Scientist: The target is an acetyltransferase (GNAT) domain-containing protein from Gammaproteobacteria.

Target sequence: MLEITKADIAHAERIQALLVQLGYNASIAEIKSGLDSQDPHSDLYVATLEGRVIAFMSLIYFYYFPIQKQNCRITAIVVDEQVRKTGVGTQLIQFAQVKARQRACAQLEVTTSLERKATQAYYEHKGFIKASFRYYLNLSNKAFNI

Starting minibinder: NPDDYEYEIIIGPKIDDDEEEESEENLPKVYYAKNKKELKELIKELQKEYGVSGVNPDDEPDVIEAVRKLMRKIEKKTGSKPMFVRGSKNER

Structure prediction before any mutation:
């Protein structure tokens, strides 16, 4: 049975381990700082099975001016590889829909990499519509970090 | 207002491995409780709604364990996968 709570500092090590599976490498200290954030437009969740944190999800809410409505974006969703194909990912998408509807959002957005064809097919089967590419410009100027 | 509730039980449609055309179009059903007293009443109501029995929240030392028992019974009977959502630090 899946239990969901807001993420907090006690979850930092498990969140780091999950984010590593997603391809990120933030330190424990960085994750704890982010969990201590009081951003009213951001919600961070952990999901547990039998008392063990096995998933992490990050949601943001924003006013999307082109459609004059609030939107919700899943900025991170990861299920521990040991429990994949058990329906947890689908449950987390359902949970995100509930939270987005509670905020009167018009859309729920998610992104995946261009190389992850199985993940793309999964979202399309869940009713997500392929819409646009995301482009990044790196603004972290490493030359100033010395 | 979502901030008025400490507990949510979310019961989604069955999670199938089939194609999307056989997916249910129904939204997940969401049930709210402000505190443990309301959660006890919700357990009684959900047993009636889903046709399950054997969960008496007054007989459990912890109402959260009664919720877990209820959700296992609903899952077994319906094939739905329930979720239990708790607000931050709601052990008042």
């Amino acid at each position: 049975m899946l239990e969901i709570t807001k993420a907090d500092i006690a979850h930092a090590e498990r969140i780091q381990a999950l984010l590593v599976q997603l391809g990120y490498n933030a330190s424990i200290a960085e994750i704890k700082s982010g969990l201590d954030s009081q951003d009213p437009h951001s919600d961070l969740y952990v999901a547990t099975l039998e008392g063990r944190v096995i998933a992490f999800m990050s949601l943001i809410y924003f006013y999307y001016f082109p459609i004059q409505k609030q939107n919700c974006r899943i900025t991170a969703i990861v299920v521990d590889e040991q429990v994949r194909k058990t329906g947890v990912g689908t449950q987390l998408i359902q949970f995100a829909q509930v939270k987005a509807r509670q905020r009167a959002c018009a859309q729920l957005e998610v992104t995946t990499s261009l190389e992850r064809k199985a993940t793309q097919a999964y979202y399309e089967h869940k009713g997500f519509i392929k819409a646009s590419f995301r482009y990044y410009l790196n603004l972290s100027n490493k030359a100033f970090n010395i | 207002n979502p901030d008025d509730y400490e507990y949510e039980i979310i019961i989604g449609p069955k999670i199938d491995d089939d194609e999307e055309e056989e997916s249910e179009e129904n939204l997940p059903k969401v049930y709210y409780a402000k505190n443990k007293k309301e959660l006890k009443e919700l357990i009684k109501e959900l047993q009636k709604e889903y046709g399950v029995s054997g969960v008496n929240p007054d007989d459990e030392p912890d109402v959260i364990e009664a919720v877990r028992k209820l959700m296992r019974k609903i899952e077994k009977k319906t094939g739905s996968k329930p979720m239990f959502v708790r607000g931050s630090k709601n052990e008042r």

Every structure and outcome here is a computer prediction, with nothing measured in a lab.

What does Val85Lys do? The binder's Val85, in strand 3, rests against target Phe95.

Colleague: Computed binding goes down sharply. The lysine touches target Ile4 and Phe95 but sits near target Lys99, so repulsion between positive charges is a likely cause.

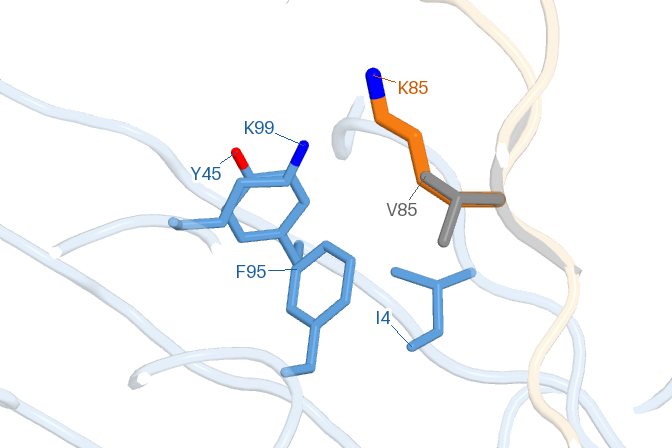
Val85Lys near target Ile4, Tyr45, Phe95 and Lys99, with the old side chain gray, the new one orange and target residues blue. These views use one predicted model apiece and draw its polar contacts as dashes; a bond that most other predictions lack is treated as absent in the text.

Scientist: And Glu8Asp/Phe84Tyr/Val85Tyr/Arg86Leu? Glu8, in strand 1, forms a salt bridge with target Lys99 and a hydrogen bond to Gln102. In strand 3, Phe84 pairs backbones with target Leu2 and Ile4, Val85 touches Phe95, and Arg86 pairs with Ile4.

Colleague: Predicted affinity increases, and this becomes the working design. The binder shifts, with Asp8 keeping both links. Tyr84 keeps the pairing and hydrogen-bonds to target Glu3, while Tyr85 spreads over target Ile4, Thr5, Tyr45, Phe95 and Lys99. Leu86 loses contact. Broader aromatic coverage may help, but this mutant can't separate the mutations.

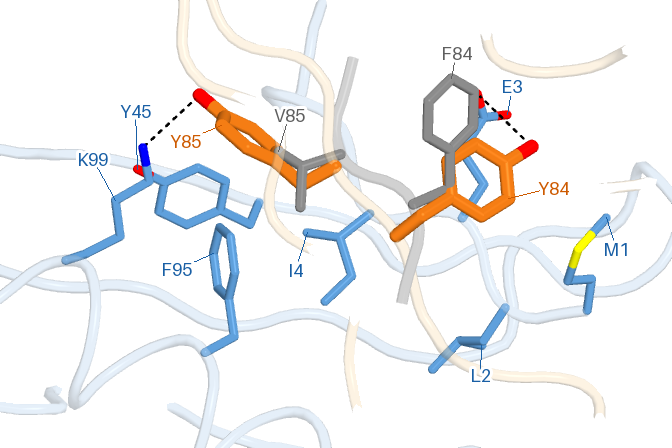
Phe84Tyr/Val85Tyr with target Met1, Leu2, Glu3, Ile4, Tyr45, Phe95 and Lys99.

Scientist: What about Arg72Trp, in helix 2? The arginine just grazes target Met1.

Colleague: It comes out far behind in the prediction. Tryptophan finds no lasting contact, and the binder's Asp8 and Tyr32 lose their hydrogen bonds to target Gln102. The bulky ring may alter how the binder sits.

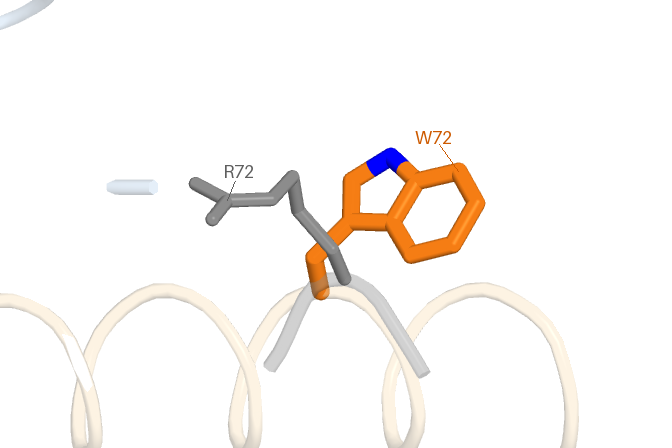
Arg72Trp, with the old binder overlaid on the new pose and no target residue close enough to draw.

Scientist: Arg92, at the binder's end, brushes target Lys6. How does Arg92Trp fare?

Colleague: It is predicted to destabilize the complex greatly. Trp92 stays off the target, and binder Tyr32 lets go of target Gln102. The local contacts don't explain so large an effect.

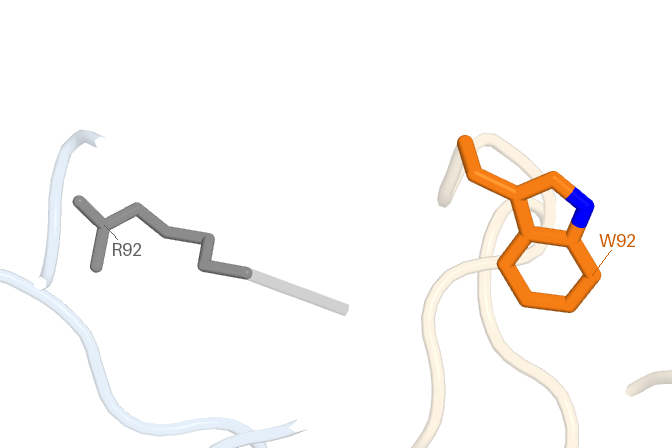
Arg92Trp, with the old binder overlaid on the new pose and no target residue in range.

Scientist: And Tyr5Trp? That loop tyrosine lightly touches target Gln102.

Colleague: Predicted affinity decreases steeply. The larger ring makes no consistent contact, while binder Pro13 leaves target Gln94 and Tyr32 leaves Gln102. Added bulk at the rim seems to disturb the fit without offering anything.

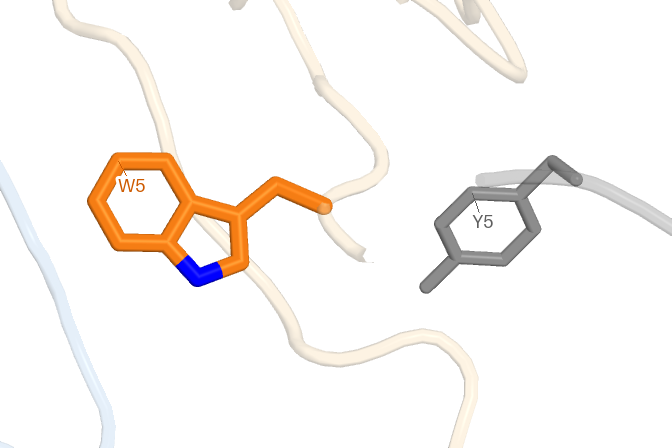
Tyr5Trp, with the old binder overlaid on the new pose and no target residue near enough to show.

Scientist: Take Ile10Met/Asp17Ser/Glu75Gln/Met83Pro. Ile10 lies against target Phe95 and Val98, Asp17 hydrogen-bonds to Thr90, and Glu75 grazes Met1. Met83, just before strand 3, nestles among target Leu2, Ile4, Gln91 and Phe95.

Colleague: Computed binding drops a long way. Met10 keeps its contacts and Gln75 changes little, but Ser17 loses the hydrogen bond and Pro83 only skims the target. Tyr84 also loses its pairing with target Leu2. Proline may underfill the site and distort the strand's entry, though the others could contribute.

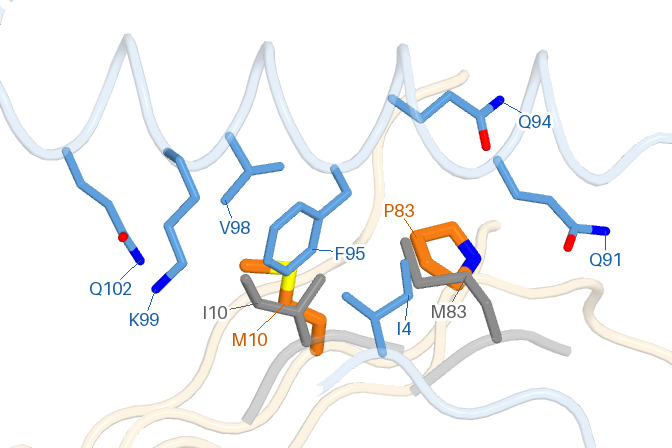
Met83Pro/Ile10Met with target Ile4, Gln91, Gln94, Phe95, Val98, Lys99 and Gln102.

Scientist: What of Glu19Asp/Val55Ile/Glu75Lys/Met83Ala? Loop residues Glu19 and Val55 are off the target, Glu75 grazes its Met1, and Met83 fills the site by its Phe95.

Colleague: This mutant falls far behind, and the prediction can't place it reliably, so there are no contacts to read. Losing methionine's hydrophobic bulk is a plausible cause, as is the charge reversal at 75.

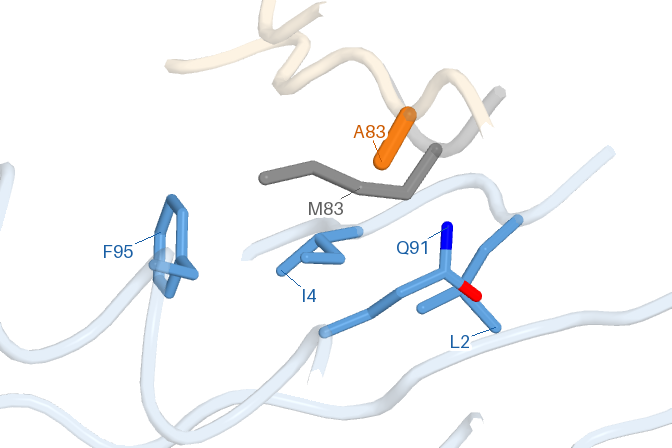
Met83Ala with target Leu2, Ile4, Gln91 and Phe95.

Scientist: And Ile15Val alone? This loop isoleucine skims target Thr86, Gly87 and Gln91.

Colleague: Predicted affinity is much lower. Valine no longer reaches the target, and binder Pro13 and Pro28 slip off target Gln94 and Val98, respectively. Isoleucine's extra carbon may help seat the loop.

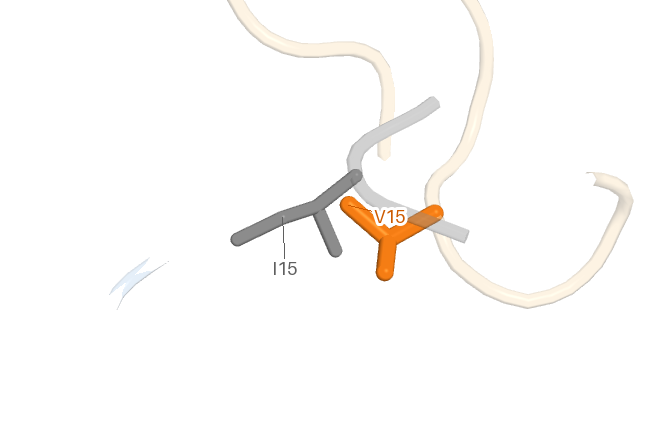
Ile15Val, with the old binder overlaid on the new pose and no target residue close enough to draw.

Scientist: What happens with Asp8Glu, restoring the original residue? Asp8 links to target Lys99 and Gln102.

Colleague: Computed binding goes down heavily. Glutamate makes both links, but the binder shifts, pulling Pro13 from target Gln94 and Tyr84's packing from Leu2. The shorter aspartate probably sets a better spacing, which suggests it contributed to the earlier gain.

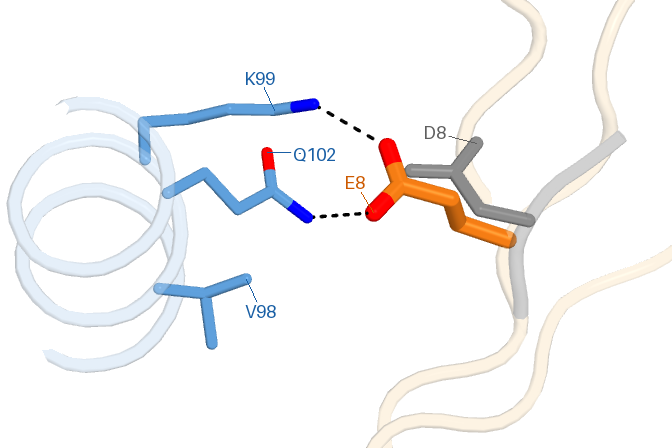
Asp8Glu near target Val98, Lys99 and Gln102, with the old binder overlaid on the new pose.

Scientist: Consider Asp17Glu/Tyr32Trp/Glu75Arg/Met83Ala. Asp17 hydrogen-bonds to target Thr90 and Tyr32 to Gln102, while Glu75 brushes Met1 and Met83 sits against Ile4 and Phe95.

Colleague: Predicted affinity plunges, and no trustworthy arrangement of the complex emerges. Alanine at 83 again accompanies a positive charge at 75, so neither can be singled out, and Tyr32's hydroxyl is gone too.

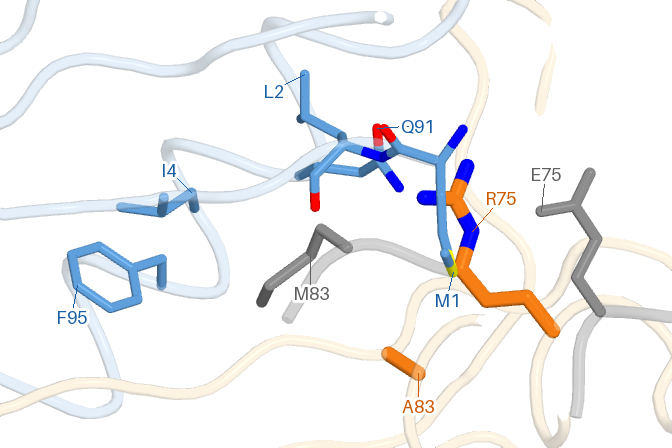
Met83Ala/Glu75Arg with target Met1, Leu2, Ile4, Gln91 and Phe95, the mutant overlaid on the earlier design's pose.

Scientist: How about Met83Phe? The methionine contacts target Leu2, Ile4, Gln91 and Phe95.

Colleague: It is predicted to stabilize the complex, and is carried forward as the working design. Phe83 keeps those partners and adds target Gln94. A broad, rigid ring probably fills this largely hydrophobic site better than a flexible chain.

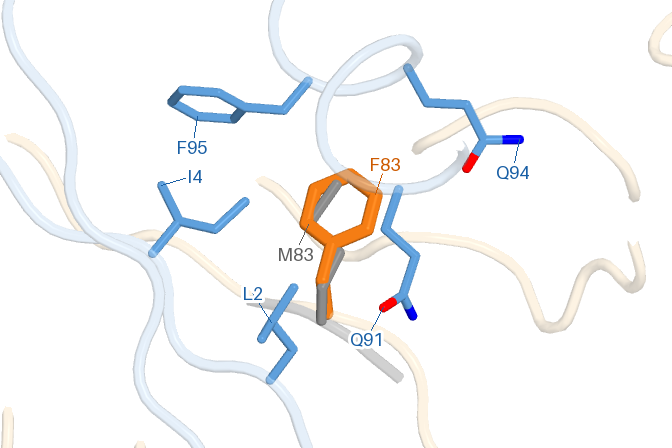
Met83Phe with target Leu2, Ile4, Gln91, Gln94 and Phe95.

Scientist: And Gly12Asn/Glu19Asp/Glu75Met/Tyr84Phe? Gly12 is off the target, Glu19 brushes its Lys126, and Glu75 now lies against its Met1. Tyr84 covers target Met1, Leu2 and Glu3, hydrogen-bonding to Glu3.

Colleague: That comes out behind in the prediction. Asn12 gains a hydrogen bond to target Gln94, Asp19 loses contact, and Met75 stays on Met1. Phe84 retains the backbone pairing but loses the Glu3 bond and Leu2 packing. The missing hydroxyl may matter, though it isn't isolated.

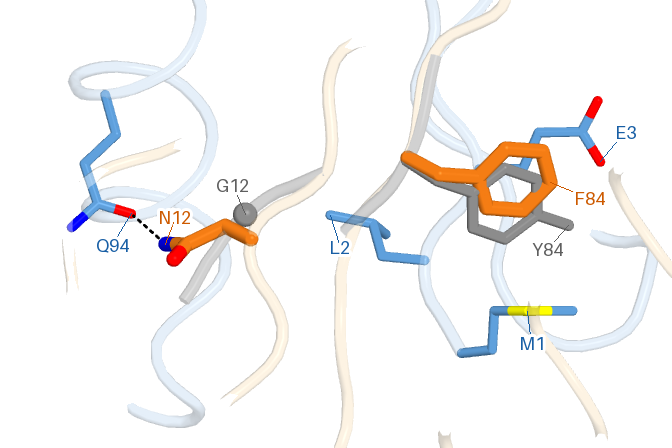
Tyr84Phe/Gly12Asn with target Met1, Leu2, Glu3 and Gln94.

Scientist: What does Asp8Glu do with Phe83 present? Asp8 still holds target Lys99 and Gln102.

Colleague: Predicted affinity decreases markedly. Both links survive, but binder Pro28 leaves target Gln94 and Val30 leaves Val98. Again, the longer side chain appears to loosen the packing along the target's helix.

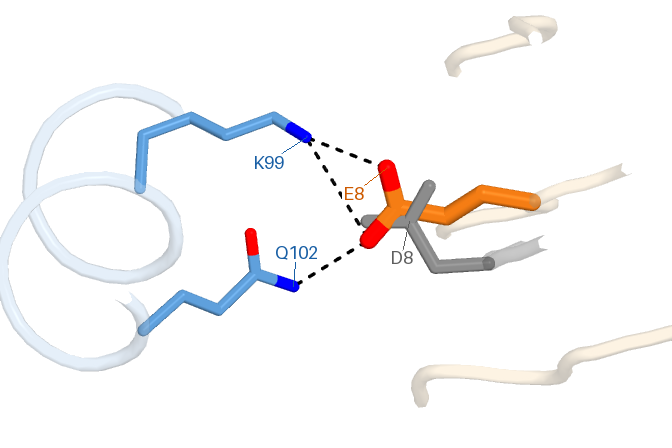
Asp8Glu with target Lys99 and Gln102.

Scientist: What about Ile10Val/Asp16Ala/Pro28Lys/Glu75Ser? Ile10 covers target Phe95 and Val98, Asp16 has no partner, Pro28 rests on Gln94 and Val98, and Glu75 on Met1.

Colleague: The complex is predicted to be far less stable. Val10 and Ala16 make only glancing contacts, and Ser75 loses target Met1. Lys28 hydrogen-bonds to target Gln97 but gives up Val98. Thinner hydrophobic cover over that helix is a likely contributor.

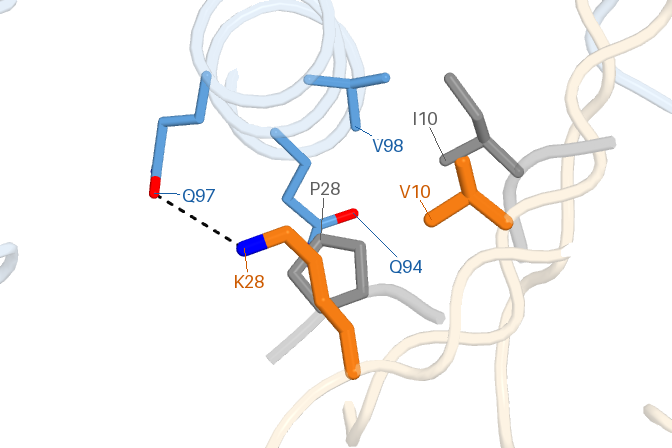
Pro28Lys/Ile10Val near target Gln94, Gln97 and Val98, with the old binder overlaid on the new pose.

Scientist: And Pro2Asp/Asp8Glu/Pro82Arg/Tyr84Trp? Pro2 grazes target Gln102, Asp8 holds Lys99 and Gln102, Pro82 touches Met1, and Tyr84 hydrogen-bonds to Glu3.

Colleague: Computed binding goes down. Asp2 loses contact, Glu8 keeps its links, and Arg82 adds backbone pairing with target Leu2. Trp84 loses the Glu3 bond and Leu2 packing. The drop is smaller than for Asp8Glu alone, so something here may partly compensate.

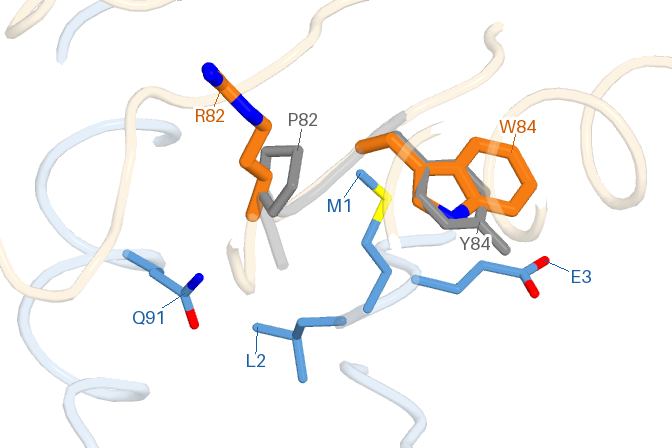
Tyr84Trp/Pro82Arg with target Met1, Leu2, Glu3 and Gln91.

Scientist: How does Tyr32Arg fare? That strand 2 tyrosine hydrogen-bonds to target Gln102.

Colleague: It lands far behind in the prediction. Arg32 loses the bond and approaches target Lys99, and binder Asp8 also loses Gln102. As with Lys85, positive charge near Lys99 probably repels.

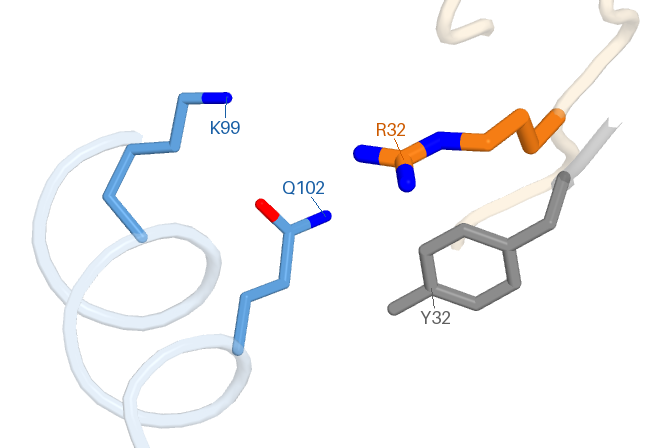
Tyr32Arg with target Lys99 and Gln102.

Scientist: Which design is best overall?

Colleague: The one carrying Glu8Asp/Met83Phe/Phe84Tyr/Val85Tyr/Arg86Leu. It has a confidently modelled interface and comes out far ahead of the start in the prediction.

Final sequence: NPDDYEYDIIIGPKIDDDEEEESEENLPKVYYAKNKKELKELIKELQKEYGVSGVNPDDEPDVIEAVRKLMRKIEKKTGSKPFYYLGSKNER

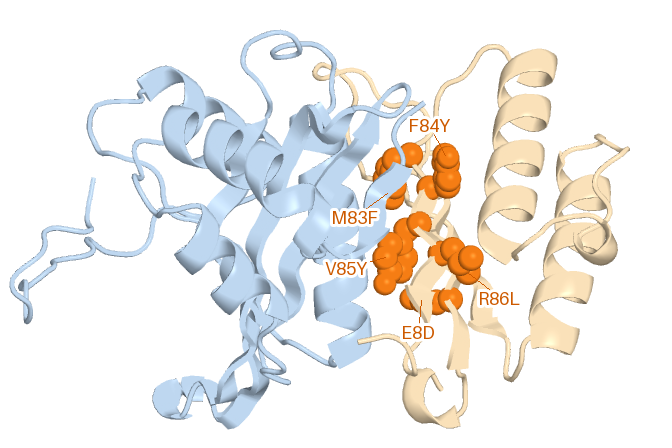
The whole final complex, with the target pale blue, the binder pale orange and side chains that differ from the start as orange spheres.

Scientist: So what does this target want from a binder?

Colleague: The predictions favor a strand paired with the target's Leu2 and Ile4, carrying aromatics at binder positions 83 to 85. Phe83 fills the site between target Ile4 and Phe95, Tyr84 hydrogen-bonds to Glu3, and Tyr85 reaches Tyr45 and Lys99, although neither tyrosine was tested alone.

Along the target's helix, they favor hydrophobic cover of Val98 from binder Ile10, Pro28 and Val30, a short acid at position 8 for Lys99, and Tyr32's hydroxyl for Gln102. They disfavor positive charge near target Lys99, tryptophan at rim positions 5, 72 and 92, shortening Ile15 and, less certainly, small side chains at 83.